A binder for this site must cover a mostly greasy surface while accommodating the charges around it. The target, from an NAD-dependent epimerase/dehydratase family protein of Pseudomonadota, presents a helix and neighbouring strands rich in aliphatic side chains, bordered by arginine, lysine and aspartate. All structures and binding outcomes here are computed, and none has been measured.

Target sequence: MSRTVLVAGGAGYIGSHVCKALADAGSVPVCYDTLEKGHAWAVKWGPLERGDIGDATRLDEVFIRHRPAAVVHLAGY

Starting minibinder, 72 residues: QHQLIIPKDDDVIVIPFVEGEVVEVEVDGNKIEVSKDGSLKFNGKPVEPIEETPFVRTFRVGPNFTVIVILN

Folding the sequences together gives this model.
Amino acid sequence: MSRTVLVAGGAGYIGSHVCKALADAGSVPVCYDTLEKGHAWAVKWGPLERGDIGDATRLDEVFIRHRPAAVVHLAGY
Amino acid sequence: QHQLIIPKDDDVIVIPFVEGEVVEVEVDGNKIEVSKDGSLKFNGKPVEPIEETPFVRTFRVGPNFTVIVILN
């Protein structure tokens, strides 16, 4: 049974390290990022979903697709 | 805002906390304590991180027991 975790801001500096740590622990980090300051090439440890934390429709789609067990919030600053 | 992340079994515990706060949680009968500076105690004993950056520390406290501390 995999543990999927949505990582908002997962393509940034802190977010990429968090995604690595989650993957190393056996979880599946799903990166949710606008890619305005983060980079797609930094997303190496799980799926990438492009979106804004303020976009409720987009978040609903991502939640339905991945059904994350938890959310780590690093975006919105 | 700091965060304590504990992926264990089929679950992921995420506990946000503020700078200056000491966080204590019990997982499967084990006491995990995070001090103000991001240092970790496991059942009362200090644990060194297996990976550390200025903002993210990862601790292995058992075979399938990882603790992640975000200092943000």
């Amino acid at each position: 049974m995999s543990r999927t975790v949505l990582v908002a801001g997962g393509a940034g500096y802190i977010g990429s390290h968090v995604c690595k740590a989650l993957a190393d622990a056996g979880s599946v980090p799903v990166c949710y990022d606008t890619l305005e300051k983060g980079h797609a090439w930094a997303v190496k440890w799980g799926p990438l979903e492009r979106g804004d934390i303020g976009d409720a429709t987009r978040l609903d789609e991502v939640f339905i697709r991945h059904r994350p067990a938890a959310v780590v919030h690093l975006a919105g600053y | 805002q700091h965060q304590l992340i504990i992926p264990k079994d089929d679950d992921v515990i995420v506990i946000p906390f503020v700078e200056g706060e000491v966080v204590e949680v019990e997982v499967d009968g084990n006491k995990i304590e995070v001090s103000k500076d991001g240092s970790l105690k496991f059942n009362g004993k200090p644990v060194e991180p297996i990976e550390e950056t200025p903002f993210v520390r990862t601790f292995r406290v058992g075979p399938n027991f990882t603790v992640i501390v975000i200092l943000n």

Mutations always refer to the binder. Each mutant is made from, and compared with, the best design so far, called the baseline.

In this binder, Q3E, K8Y and F55D together are predicted to reduce binding sharply. In the baseline, Gln3 hydrogen-bonds to the backbone of target His73, Lys8 grazes target Arg3, and loop residue Phe55 lies against target Tyr13 and Ile14. The mutant cannot be placed reliably on the target. A carboxylate on that nonpolar patch is a plausible liability, but the mutations are not separated.

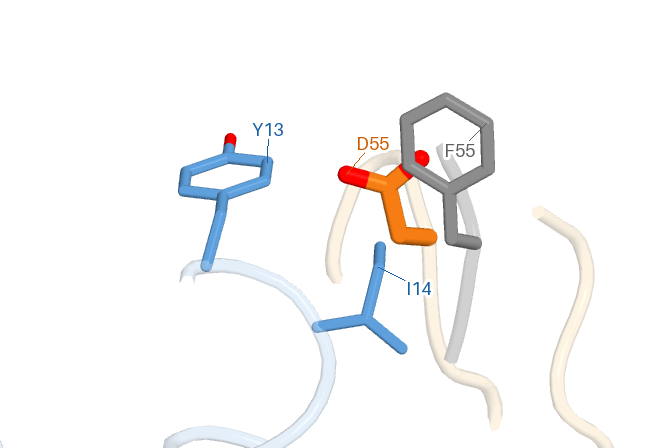
F55D beside target Tyr13 and Ile14, with the old side chain gray, the new one orange and the target's residues blue. Dashes in these pictures mark polar contacts in a single prediction; the text goes by what most predictions agree on, which may be fewer bonds.

For this binder, E51P, V56F and I70L are predicted to hinder binding severely. Glu51 normally forms a salt bridge with target Lys20, Val56 rests on target His17, and Ile70 meets target Val18 and Leu74. Again, no dependable bound arrangement emerges. All three sit in strands, where proline removes a backbone hydrogen-bond donor and the other mutations give up favourable beta-branching, so any could be responsible.

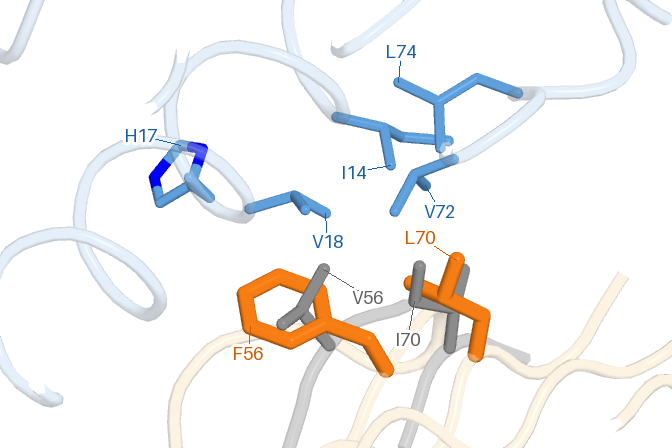
I70L and V56F near target His17, Val18 and Leu74.

Following P7L, F55H and N72Q, the target is expected to be bound better than by the baseline. Pro7, in the first strand, only skims the target, whereas Leu7 presses against target Arg3 and Leu22. His55 keeps phenylalanine's partners, and loop residue 72 moves from target Ile14 to Tyr77. Leucine's added nonpolar contact is an attractive explanation, though unproven. All three mutations are carried forward.

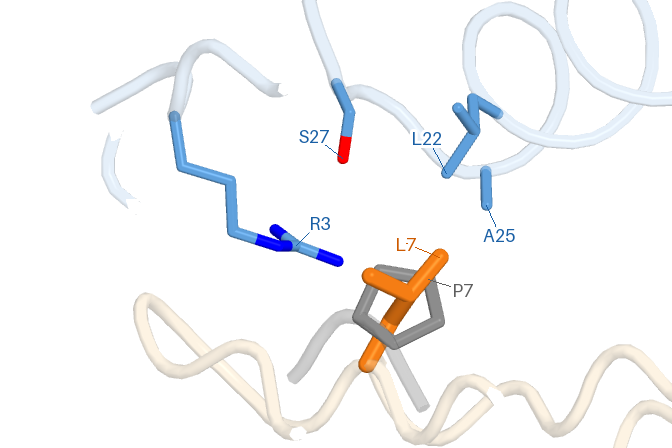
P7L among target Arg3, Leu22, Ala25 and Ser27.

In the event of D10F, H55Y and I68F, predicted affinity falls steeply. Phe10 gains contact with target Met1 and a backbone hydrogen bond to target Arg3, while Tyr55 keeps histidine's partners. On the eighth strand, however, Phe68 retains target Ala21 but loses Leu22, and binder Ile70 loses target Leu74. The ring at 68 may be too bulky to let this strand settle.

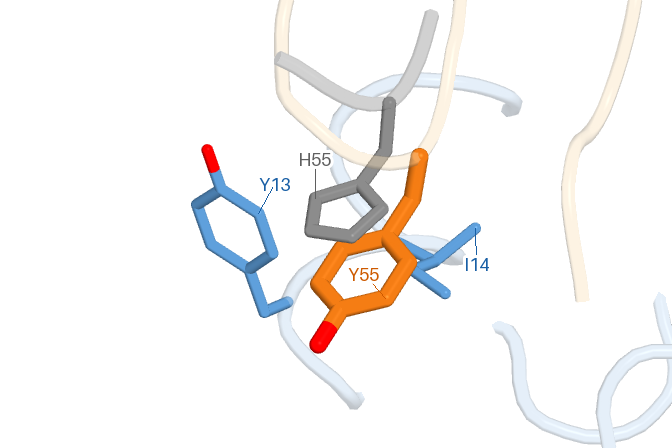
H55Y beside target Tyr13 and Ile14.

Under V12S, the modelled interface becomes weaker. Val12, on the second strand, nestles against target Arg3, Ala69 and Ala70, while serine makes only glancing contacts. This lone mutation suggests that the spot needs nonpolar bulk that a small hydroxyl side chain cannot supply.

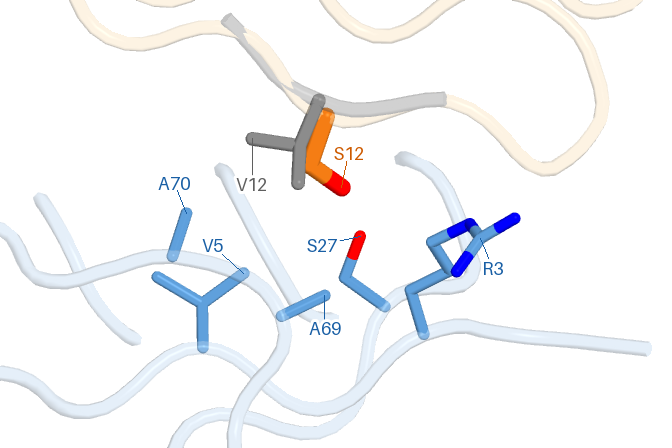
V12S near target Arg3, Val5, Ala69 and Ala70.

Engagement of the target by the Q3K, L7P and T53D mutant is predicted to wane greatly. Lys3 preserves the hydrogen bond to target His73 and leans on that residue. Asp53 stays on target His17, as threonine did, and adds a hydrogen bond to target Tyr13. Pro7 gives up target Leu22. That fits a useful role for Leu7, although the new charges could also be costly.

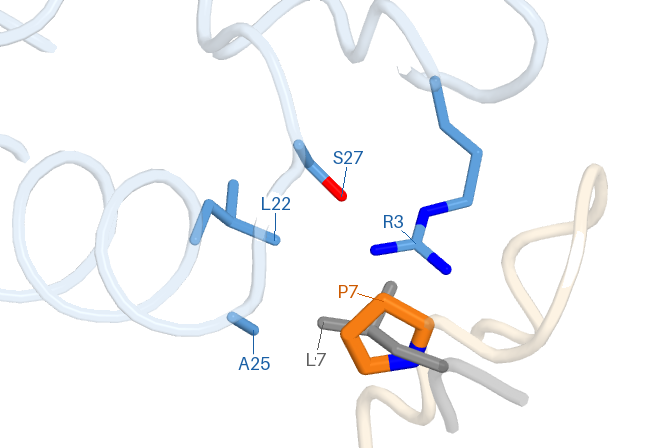
L7P near target Arg3 and Leu22.

In this binder, V22P does not appreciably alter predicted binding. Neither side chain makes lasting contact with the target, and this loop apparently tolerates proline. The baseline keeps Val22.

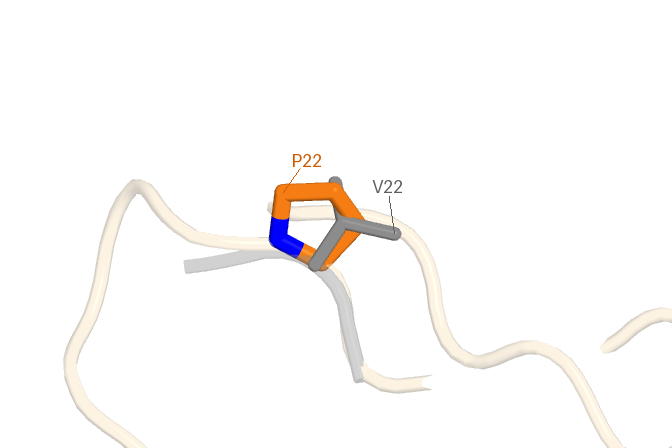
V22P, with no target residue close enough to draw.

For this binder, E51W is computed to be about binding-neutral. Glu51 pairs with target Lys20 but also sits near the like charge of target Asp24. Tryptophan sheds both attraction and repulsion, lying instead across target His17, Lys20 and Ala21. These effects may cancel, and the mutation is not kept.

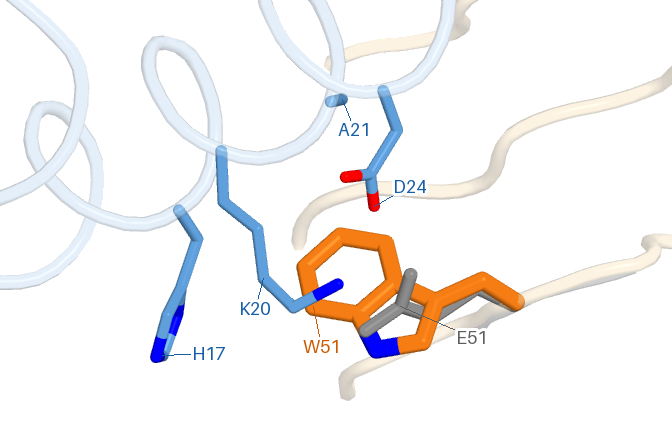
E51W beside target His17, Lys20, Ala21 and Asp24.

Following V12L, T53D and I70V, the target is expected to be bound worse than by the baseline. Leu12 trades target Arg3 and Ala69 for Val5, keeping Ala70, and the shorter Val70 no longer reaches target Leu74. Asp53 again hydrogen-bonds to target Tyr13, and binder Gln72 picks up target Leu74 and Ala75. Those additions apparently fail to offset a poorer fit at 12 or 70, or the cost of the charge at 53.

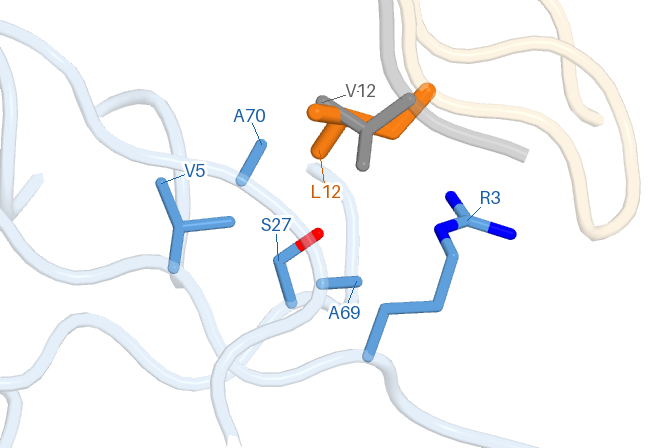
V12L among target Arg3, Val5, Ala69 and Ala70.

In the event of I70F, predicted affinity drops drastically. Isoleucine spans target Val18 and Leu74, but with phenylalanine the model finds no convincing way to dock the binder. This mutation stands alone, and a rigid ring probably does not fit the space between the target's helix and Leu74.

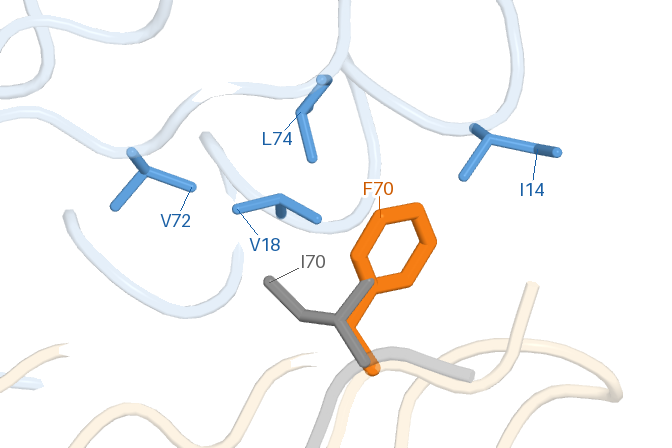
I70F near target Ile14, Val18, Val72 and Leu74.

Under D11N, the modelled interface becomes neither clearly stronger nor weaker. Asp11, on the second strand, makes a backbone hydrogen bond to target Arg3, which Asn11 only brushes. Neither that bond nor the charge seems essential, and Asp11 stays.

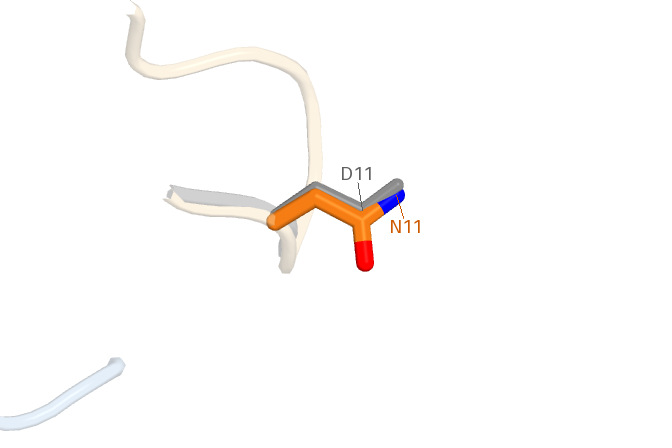
D11N, with no target residue near enough to be shown.

Engagement of the target by the E51D, P54Q and I70M mutant is predicted to diminish markedly. Asp51 keeps glutamate's charged neighbours, Gln54 loses proline's faint touch on target Tyr13, and Met70 adds target Ile14 to Val18 and Leu74. These contacts do not explain the decline. Extra flexibility, from methionine or from losing the loop proline, is one possibility.

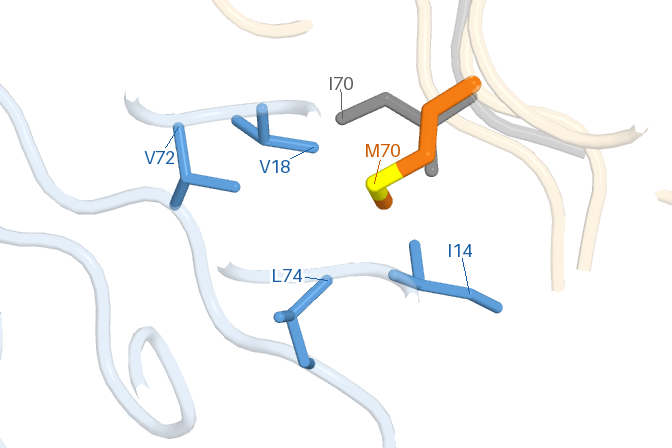
I70M among target Ile14, Val18, Val72 and Leu74.

In this binder, Q72N leaves predicted binding about the same. The restored asparagine returns from target Tyr77 to Ile14, while binder Asp10 gains target Met1 and binder Ile70 loses target Leu74. The earlier improvement therefore probably owes more to Leu7 or His55 than to Gln72, which nevertheless stays.

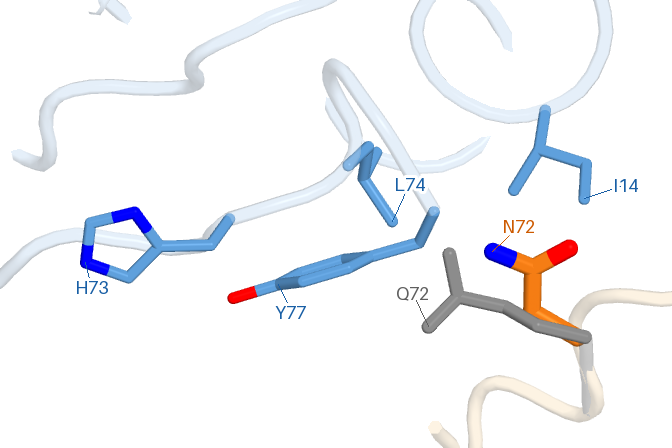
Q72N near target Ile14, Leu74 and Tyr77.

For this binder, H55I, I70V and L71Q are predicted to hinder binding. Ile55 adds target His17 to Tyr13 and Ile14, Gln71 loses leucine's slight contact with target Ile14, and Val70 again falls short of target Leu74. Both mutants carrying Val70 fare worse, which hints that valine is too small, though it never appears alone.

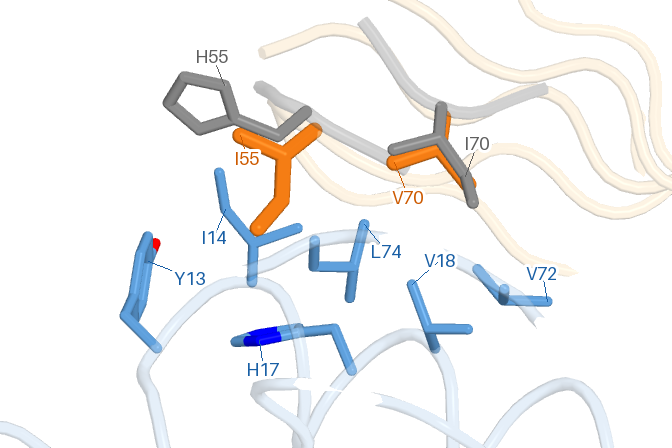
H55I and I70V near target Tyr13, Ile14, His17, Val18 and Leu74.

Following E19K, E51D and T53V, the target is expected to be bound about as well as by the baseline. Loop position 19 stays clear of the target, Asp51 loses the salt bridge to target Lys20, and Val53 occupies threonine's place on target His17. Binder Val56 gains target Val18. The salt bridge again looks dispensable, and none of these mutations is kept.

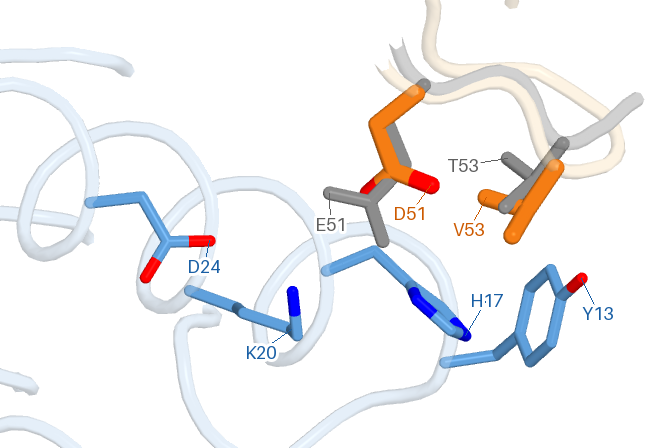
E51D and T53V near target His17, Lys20 and Asp24.

In the event of Q3N, predicted affinity increases. The shorter amide gives up the hydrogen bond to the backbone of target His73 and only grazes target residues 72 to 74. Elsewhere, binder Ile5 gains target Leu22 and binder Gln72 gains target Leu74. Shortening this side chain may let the first strand sit more snugly. The mutant becomes the baseline.

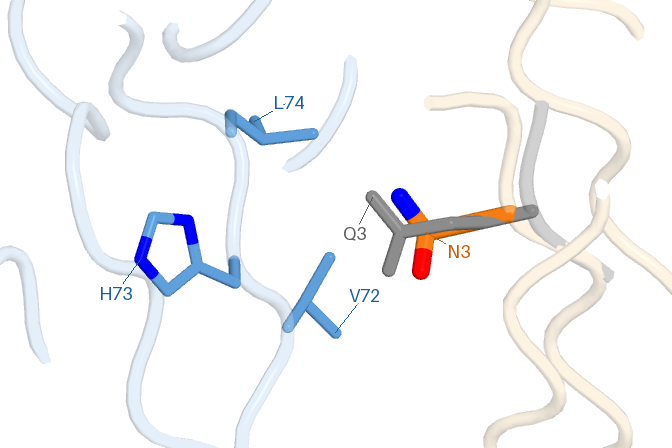
Q3N beside target Val72, His73 and Leu74.

This is the best design overall. It carries Q3N, P7L, F55H and N72Q, has a confidently modelled interface, and is predicted to bind far better than the starting design.

Final sequence: QHNLIILKDDDVIVIPFVEGEVVEVEVDGNKIEVSKDGSLKFNGKPVEPIEETPHVRTFRVGPNFTVIVILQ

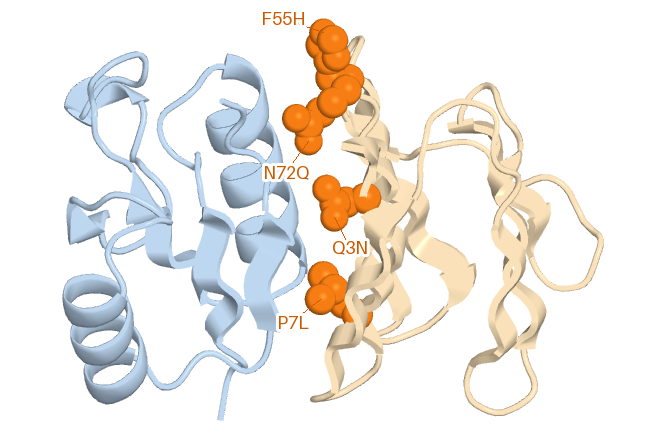
The whole final complex, with the target pale blue, the binder pale orange and side chains that differ from the start as orange spheres.

For this target, the predictions favor well-fitted aliphatic side chains on the binder's strands. Ile5 and Leu7 cover target Leu22, with Ile5 and Val14 meeting target Val72. Val12 fits against target Arg3, Ala69 and Ala70, Ile68 against target Ala21 and Leu22, and Ile70 against target Val18 and Leu74. Along the target's helix, the binder's Thr53 and Val56 rest on His17, its His55 on Ile14 and its Thr66 on Ala25. Position 3 does better with asparagine than glutamine, while 11, 51 and 72 allow some variation.

The clearest things to avoid are serine at 12 and phenylalanine at 70, each predicted to be harmful alone. Other replacements for Ile70, phenylalanine at 68, a return to proline at 7 and aspartate at 53 or 55 are suspect, but appear only alongside other mutations. Overall, the predictions favor close nonpolar fit over added bulk or extra hydrogen bonds.